# Fitting a minibinder to an arginine-rich surface

How does a small protein grip a surface crowded with arginines and tyrosines? Charged groups are costly to pull out of water unless they find partners, while aromatic rings offer flat faces to pack against. This site on a bacterial glutathione S-transferase-like protein presents both. All structures and binding changes here are predicted, not measured.

Target: MPILWSFRRCPYAMRARLAIDASQQQVELREILLRDKPDRFIAVSPKATVPVLQCDEGKIIEESRDIMFWALKRNDPEGWLDIWRQNPAYVTAFLDRLDGAFKTNLDRYKYASRYDADAALKHRDAGVVFIAELDNILAQKPALSGDRLGVLDFACLPFIRQFRIADSMWFDKQNWLALHKWLQTFLTSSRFERVMKKYSPWHEGEQGVDFP

Starting binder: SAIEELLKALELTEEEKEELLKKALDEISSLTPEEFKEAAKSIMKAFKENMDEIYKELKEANDSTIDEKLDQLDNIVYGAFYYIQKYNPDFKFQ

Backbone model:
Amino acid sequence: MPILWSFRRCPYAMRARLAIDASQQQVELREILLRDKPDRFIAVSPKATVPVLQCDEGKIIEESRDIMFWALKRNDPEGWLDIWRQNPAYVTAFLDRLDGAFKTNLDRYKYASRYDADAALKHRDAGVVFIAELDNILAQKPALSGDRLGVLDFACLPFIRQFRIADSMWFDKQNWLALHKWLQTFLTSSRFERVMKKYSPWHEGEQGVDFP
Amino acid sequence: SAIEELLKALELTEEEKEELLKKALDEISSLTPEEFKEAAKSIMKAFKENMDEIYKELKEANDSTIDEKLDQLDNIVYGAFYYIQKYNPDFKFQ
Repeated sequence: MPILWSFRRCPYAMRARLAIDASQQQVELREILLRDKPDRFIAVSPKATVPVLQCDEGKIIEESRDIMFWALKRNDPEGWLDIWRQNPAYVTAFLDRLDGAFKTNLDRYKYASRYDADAALKHRDAGVVFIAELDNILAQKPALSGDRLGVLDFACLPFIRQFRIADSMWFDKQNWLALHKWLQTFLTSSRFERVMKKYSPWHEGEQGVDFP
Repeated sequence: SAIEELLKALELTEEEKEELLKKALDEISSLTPEEFKEAAKSIMKAFKENMDEIYKELKEANDSTIDEKLDQLDNIVYGAFYYIQKYNPDFKFQ
């Protein structure tokens, strides 16, 4: 059984758990504390960032995007990869923008929000360019991935949630009607509830949790 | 309570985070120009005020709101660390 090293609230780890849940892949989930990373985890991945998937054949997958595709290429009953199969260049470019410039501005906005108001507004405005594009897509289609939720939606949702948390009062007032509905539907979904279930931190000698 | 259990799961306790920031600010003020000394004092003041506020909110949080409050707590803590390191890029928390 593959082993997933995870931290519950990490948005990259959420991506991995979302794809594993949707793909119906069975893994041993090992919840960790970022302040007390197990020696076994560090030995498997010296970078020591979550998520990490340790495959049965010994392969180690350290990027959340790659873990999502690992899961969905094995089984994709909800068609999350349909858009990727139709237009892989579009999906790659979209994910590169999300994980690149948007993520950088998200982090800097979060870090500045309580300490440097000018920097916070600068990085928020830069992040809004991407969010407004998402809202425009969602005003015309039911999901970022097309007719239904798929890989682009679930790659974004954990990070859009983080963008909102930086200043939820401001975020909730923005005129992004489609995006607000899309985000709120996810946050109240049974899928979100399942992947955010709380587990005790894993310690050496313990069996992890069967996930999903 | 569930909130107290989740606070124990945070990277550091509130006292540990405040003590590390105080040590970092003392080191920065010995190595930085006067204008950066004032910026460091501003960071510590903002950190303390936001920590006081978030702890009040955490006491009133429930299962549906706790995760967002913990994410806000992380933003307060990591924001302070980010801006301290910006003023002293060689600084390492020990």

Each round mutates the template, the best design so far.

## The arginine cluster and its surroundings

Problem 1. Assume p.Glu11Arg and p.Asp67Leu are introduced. Is binding predicted to drop?

Solution. Yes, it is predicted to drop sharply. Glu11, in binder helix 1, lies against target Leu34 and Arg35, while Asp67, in helix 4, pairs with target Arg8. The variant has no reliable pose, plausibly because it loses two acids facing positive charges.

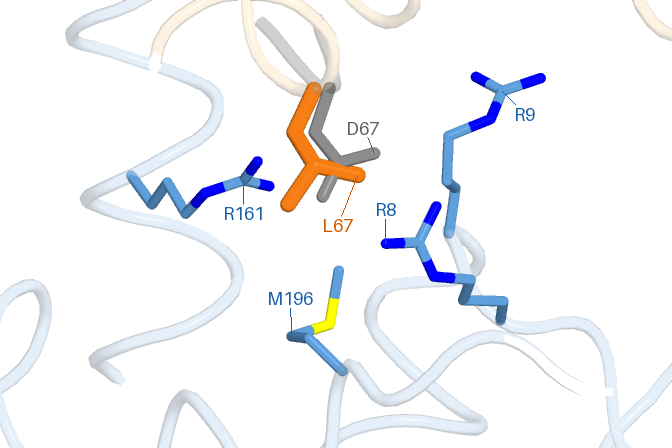
Binder p.Asp67Leu near target Arg8 and Arg9, with the old side chain gray, the new one orange and target residues blue. In every panel, a dashed line is a polar contact in that particular model; a bond that most other predictions lack is treated as absent in the text.

Problem 2. Would swapping the template for the p.Glu11Asp variant improve predicted binding?

Solution. No, it is a lateral change. The shorter acid loses target Leu34 and only grazes Arg35, suggesting that this packing contributes little.

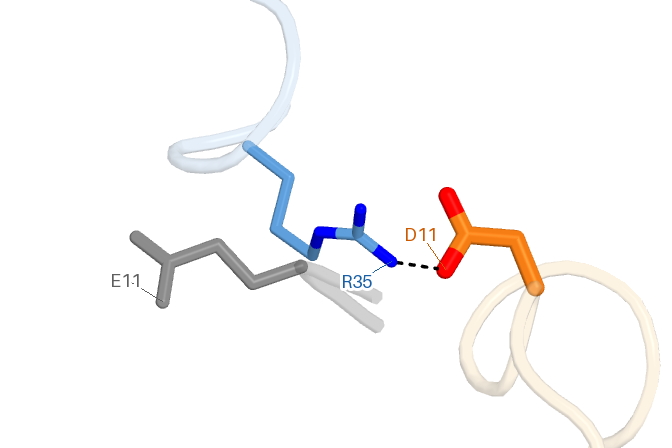
Binder p.Glu11Asp beside target Arg35, with the old binder laid onto the new pose.

Problem 3. In predicted binding, is p.Ile76Thr an improvement or a regression?

Solution. A regression. This helix 4 position keeps its backbone hydrogen bond to target Tyr115 but stops touching Arg114. Smaller, polar threonine probably covers the arginine's hydrocarbon stem less well.

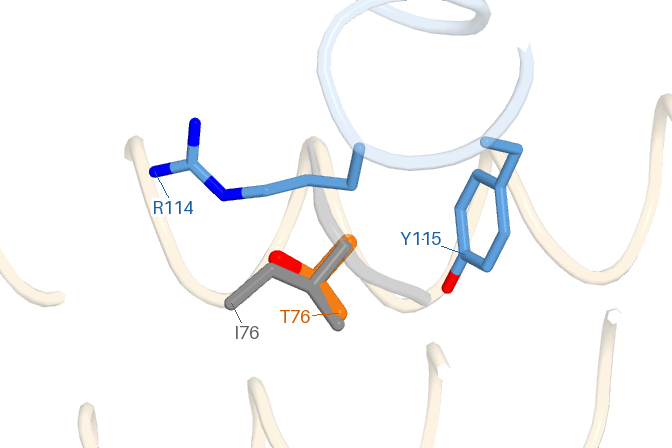
Binder p.Ile76Thr beside target Arg114 and Tyr115.

Problem 4. Is the variant with p.Asp71Ser and p.Phe91Tyr expected to bind worse?

Solution. No, about equally. In helix 4, Ser71 still touches target Ile165 but gives up salt bridges to Arg9 and Arg161 and a hydrogen bond to Gln162. Binder loop position 91 makes no lasting contact either way. The contacts do not explain this tolerance.

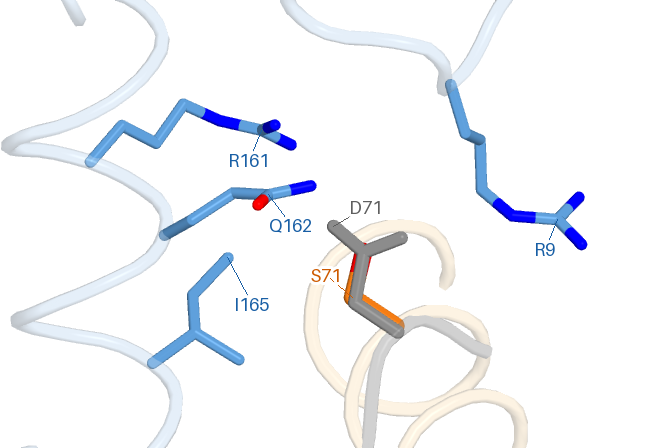
Binder p.Asp71Ser among target Arg9, Arg161, Gln162 and Ile165.

Problem 5. Assume p.Asp67Glu and p.Asn75Gln are introduced. Is binding predicted to drop?

Solution. Yes, steeply, and no convincing pose emerges. In the template, Asp67 pairs with target Arg8 and Asn75 rests against target Lys110. Both mutations keep the functional group but add a carbon, so length may matter at one or both positions.

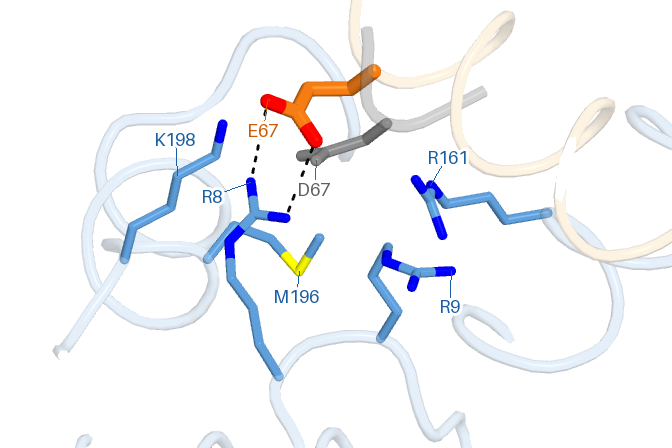
Binder p.Asp67Glu near target Arg8, Arg9 and Lys198.

Problem 6. Would adopting p.Lys8Ile and p.Phe47Ile improve predicted binding?

Solution. No, it is a major setback, leaving the pose uncertain. Binder Lys8 originally makes a backbone hydrogen bond to target Arg35, and Phe47, in binder helix 3, brushes target Tyr115. Branched isoleucines might disturb the binder's own helix packing.

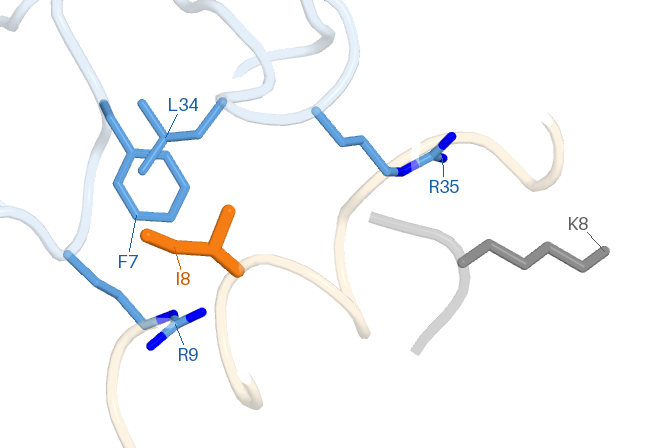
Binder p.Lys8Ile near target Leu34 and Arg35, laid onto the earlier design's pose.

Problem 7. In predicted binding, is p.Asp71Tyr with p.Ile76Met an improvement or a regression?

Solution. A large regression, with no dependable pose. Since serine is tolerated at binder position 71, crowding against target Arg9 and Arg161 seems likelier than lost charge. Methionine could also upset the packing on target Arg114.

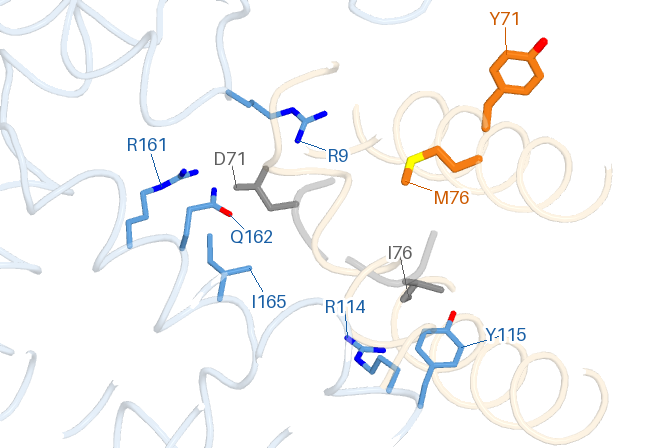
Binder p.Asp71Tyr and p.Ile76Met near target Arg9, Arg114 and Arg161, laid onto the earlier design's pose.

Problem 8. Is the p.Lys8Arg variant expected to bind worse?

Solution. No, about equally. The backbone hydrogen bond to target Arg35 survives, and the new side chain also leans on that residue. Contact between like charges may bring little benefit.

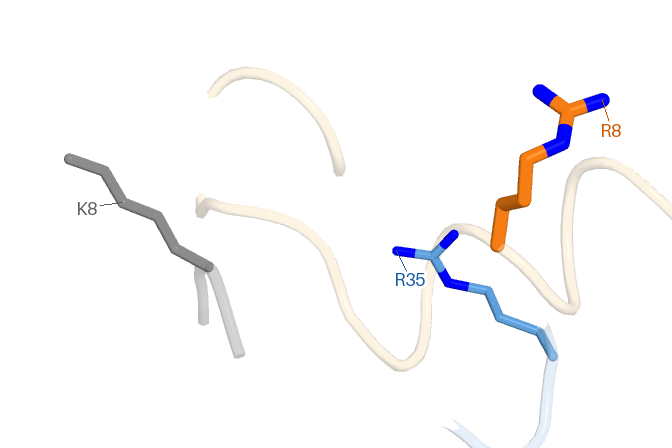
Binder p.Lys8Arg beside target Arg35, with the old binder laid onto the new pose.

## The tyrosine patch and the periphery

Problem 9. Assume p.Leu6Phe and p.Tyr83Thr are introduced. Is binding predicted to drop?

Solution. No, it is predicted to stay level. Binder position 6 has no stable contact before or after. In helix 4, Thr83 keeps target Tyr115 but loses Ala112 and Asp116. A new salt bridge from binder Lys86 to target Asp116 may compensate.

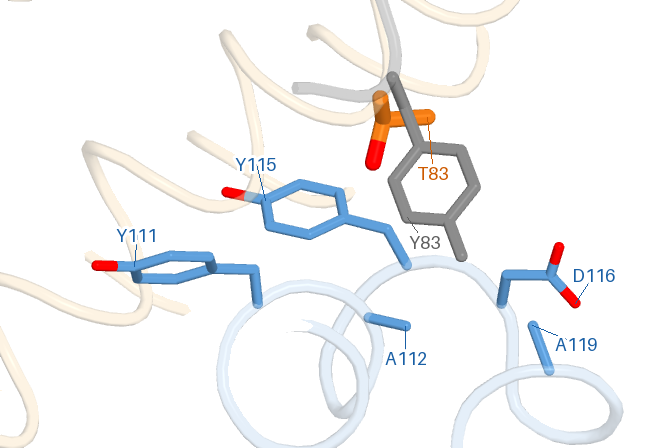
Binder p.Tyr83Thr near target Ala112, Tyr115 and Asp116.

Problem 10. Would swapping the template for the p.Thr32Val variant improve predicted binding?

Solution. Yes, an improvement, and it replaces the starting binder as template. Neither residue at this loop position steadily touches the target, so contacts offer no explanation. Exchanging a hydroxyl for a methyl may influence the binder's own fold.

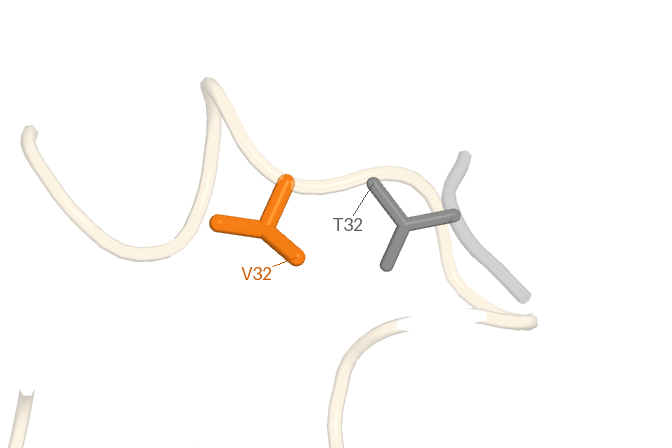
Binder p.Thr32Val, with the old binder laid onto the new pose and no target residue near enough to draw.

Problem 11. In predicted binding, is p.Asn50Asp with p.Ile76Leu an improvement or a regression?

Solution. A large regression. In binder helix 3, Asp50 turns a hydrogen bond with target Arg114 into a salt bridge. Binder Leu76 keeps isoleucine's contacts and adds packing against target Tyr115. These apparently favorable changes leave the result unexplained.

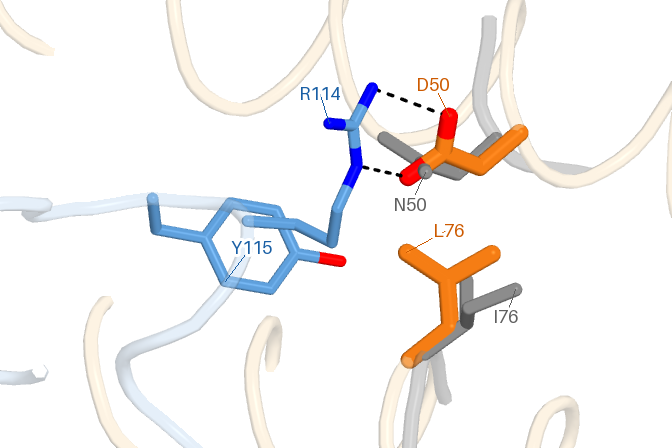
Binder p.Ile76Leu and p.Asn50Asp beside target Arg114 and Tyr115.

## Along the face of helix 4

Problem 12. Is the variant with p.Glu68Asp and p.Asp71Asn expected to bind worse?

Solution. No, better, and both mutations enter the template. Where binder Glu68 only touches target Ile165, Asp68 also pairs with Arg161 and Arg164. Binder Asn71 trades its salt bridges for hydrogen bonds to target Arg161 and the Arg9 backbone, keeping Gln162 and Ile165. Binder Leu7 gains a backbone hydrogen bond to target Arg9, and binder Asp67 shifts its packing from there to target Met196. The shorter acid may place its charge better, though neither mutation is tested alone.

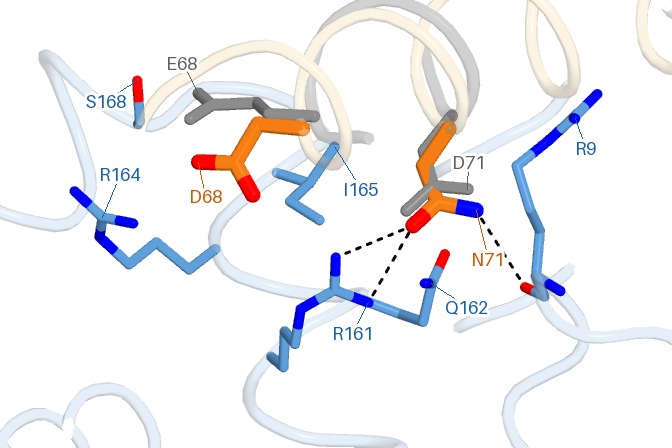
Binder p.Asp71Asn and p.Glu68Asp among target Arg9, Arg161 and Arg164.

Problem 13. Assume p.Glu14Leu and p.Gln72Pro are introduced. Is binding predicted to drop?

Solution. Yes, heavily, and the binder cannot be placed reliably. Its Glu14, in helix 2, has no lasting contact, and its Gln72 only skims target Arg114 and Ile165. Proline lacks a backbone amide hydrogen and probably distorts helix 4.

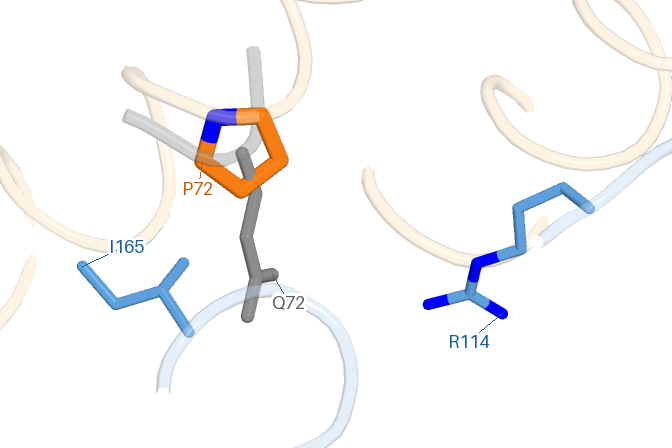
Binder p.Gln72Pro near target Arg114 and Ile165.

Problem 14. Would adopting p.Gly79Leu improve predicted binding?

Solution. No, it is a severe setback, without a trustworthy pose. Binder Gly79 lightly touches target Tyr111 and Tyr115. Having no side chain probably lets the helix approach these rings, where leucine would collide.

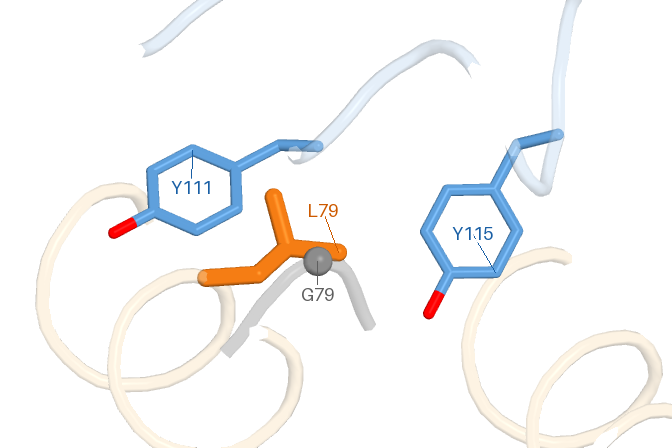
Binder p.Gly79Leu beside target Tyr111 and Tyr115.

Problem 15. In predicted binding, is p.Asn71Asp with p.Tyr83Met an improvement or a regression?

Solution. An improvement, and both are carried forward. Binder Asp71 regains salt bridges to target Arg9 and Arg161, while flexible Met83 covers target Tyr115 and Asp116 but releases Ala112. Among other shifts, binder Glu11 pairs with target Arg35, binder Tyr82 reaches target Arg108, and the round 12 changes at binder Leu7 and Asp67 reverse. Neighboring aspartates may suit the arginine cluster, but methionine could also contribute.

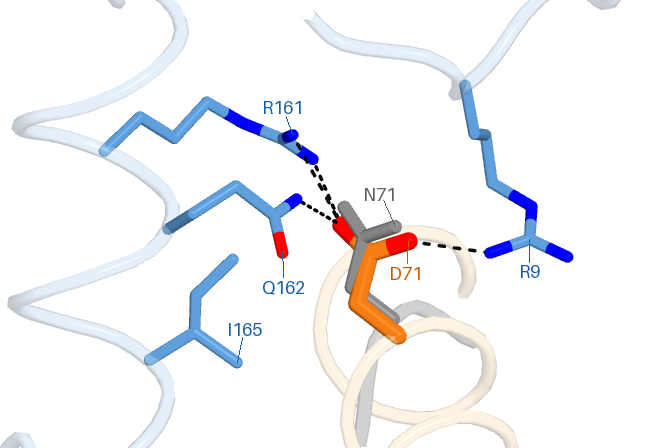
Binder p.Asn71Asp among target Arg9, Arg161, Gln162 and Ile165.

Problem 16. Is the variant with p.Leu7Phe and p.Ala80Val expected to bind worse?

Solution. Yes, worse, so the template stands. Binder position 7 still grazes target Arg35, and position 80 still meets target Tyr115. Added bulk may be responsible, but the contacts reveal no cause.

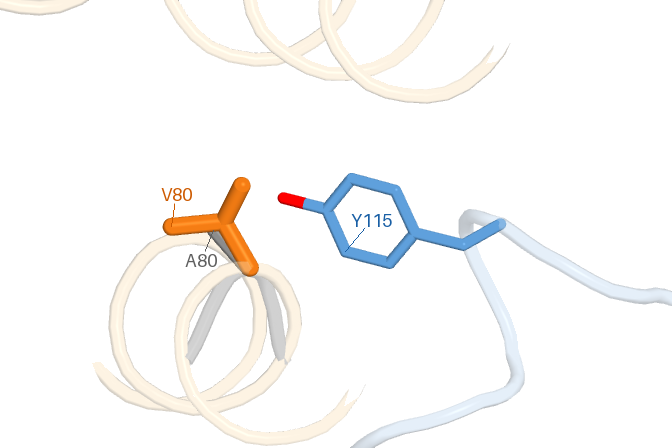
Binder p.Ala80Val beside target Tyr115.

## The whole interface

The best design carries p.Thr32Val, p.Glu68Asp and p.Tyr83Met. Its interface is confidently modelled, and it is predicted to bind far better than the start.

Best binder: SAIEELLKALELTEEEKEELLKKALDEISSLVPEEFKEAAKSIMKAFKENMDEIYKELKEANDSTIDDKLDQLDNIVYGAFYMIQKYNPDFKFQ

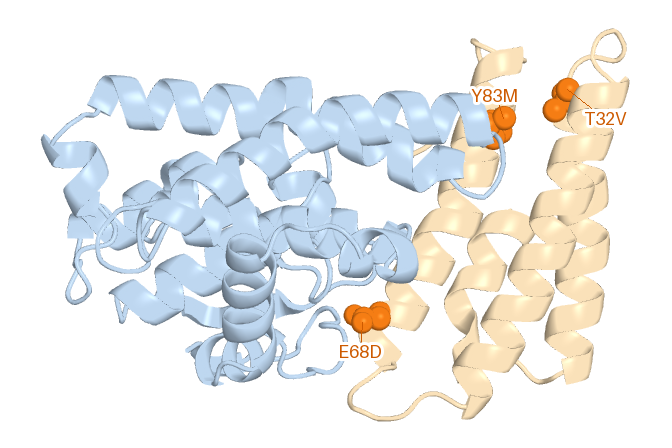
The final complex, with the target pale blue, the binder pale orange and side chains differing from the start as orange spheres.

The predictions favor an unbroken helix 4 presenting short acids at positions 67, 68, 71 and 74 to target Arg8, Arg9 and Arg161, although binder position 71 also accepts small neutral polar residues. Away from the interface, they prefer valine to threonine at binder position 32.

Against target Tyr111, Arg114 and Tyr115, they favor a close fit from binder Asn50, Ile76, Gly79 and Ala80, flanked by aromatic Tyr78 and Tyr82, with more freedom at 83. They discourage threonine at 76 and bulk at 79. On the weaker evidence of paired mutations, they also discourage replacing Asp67, enlarging positions 71 or 80, and putting proline inside helix 4.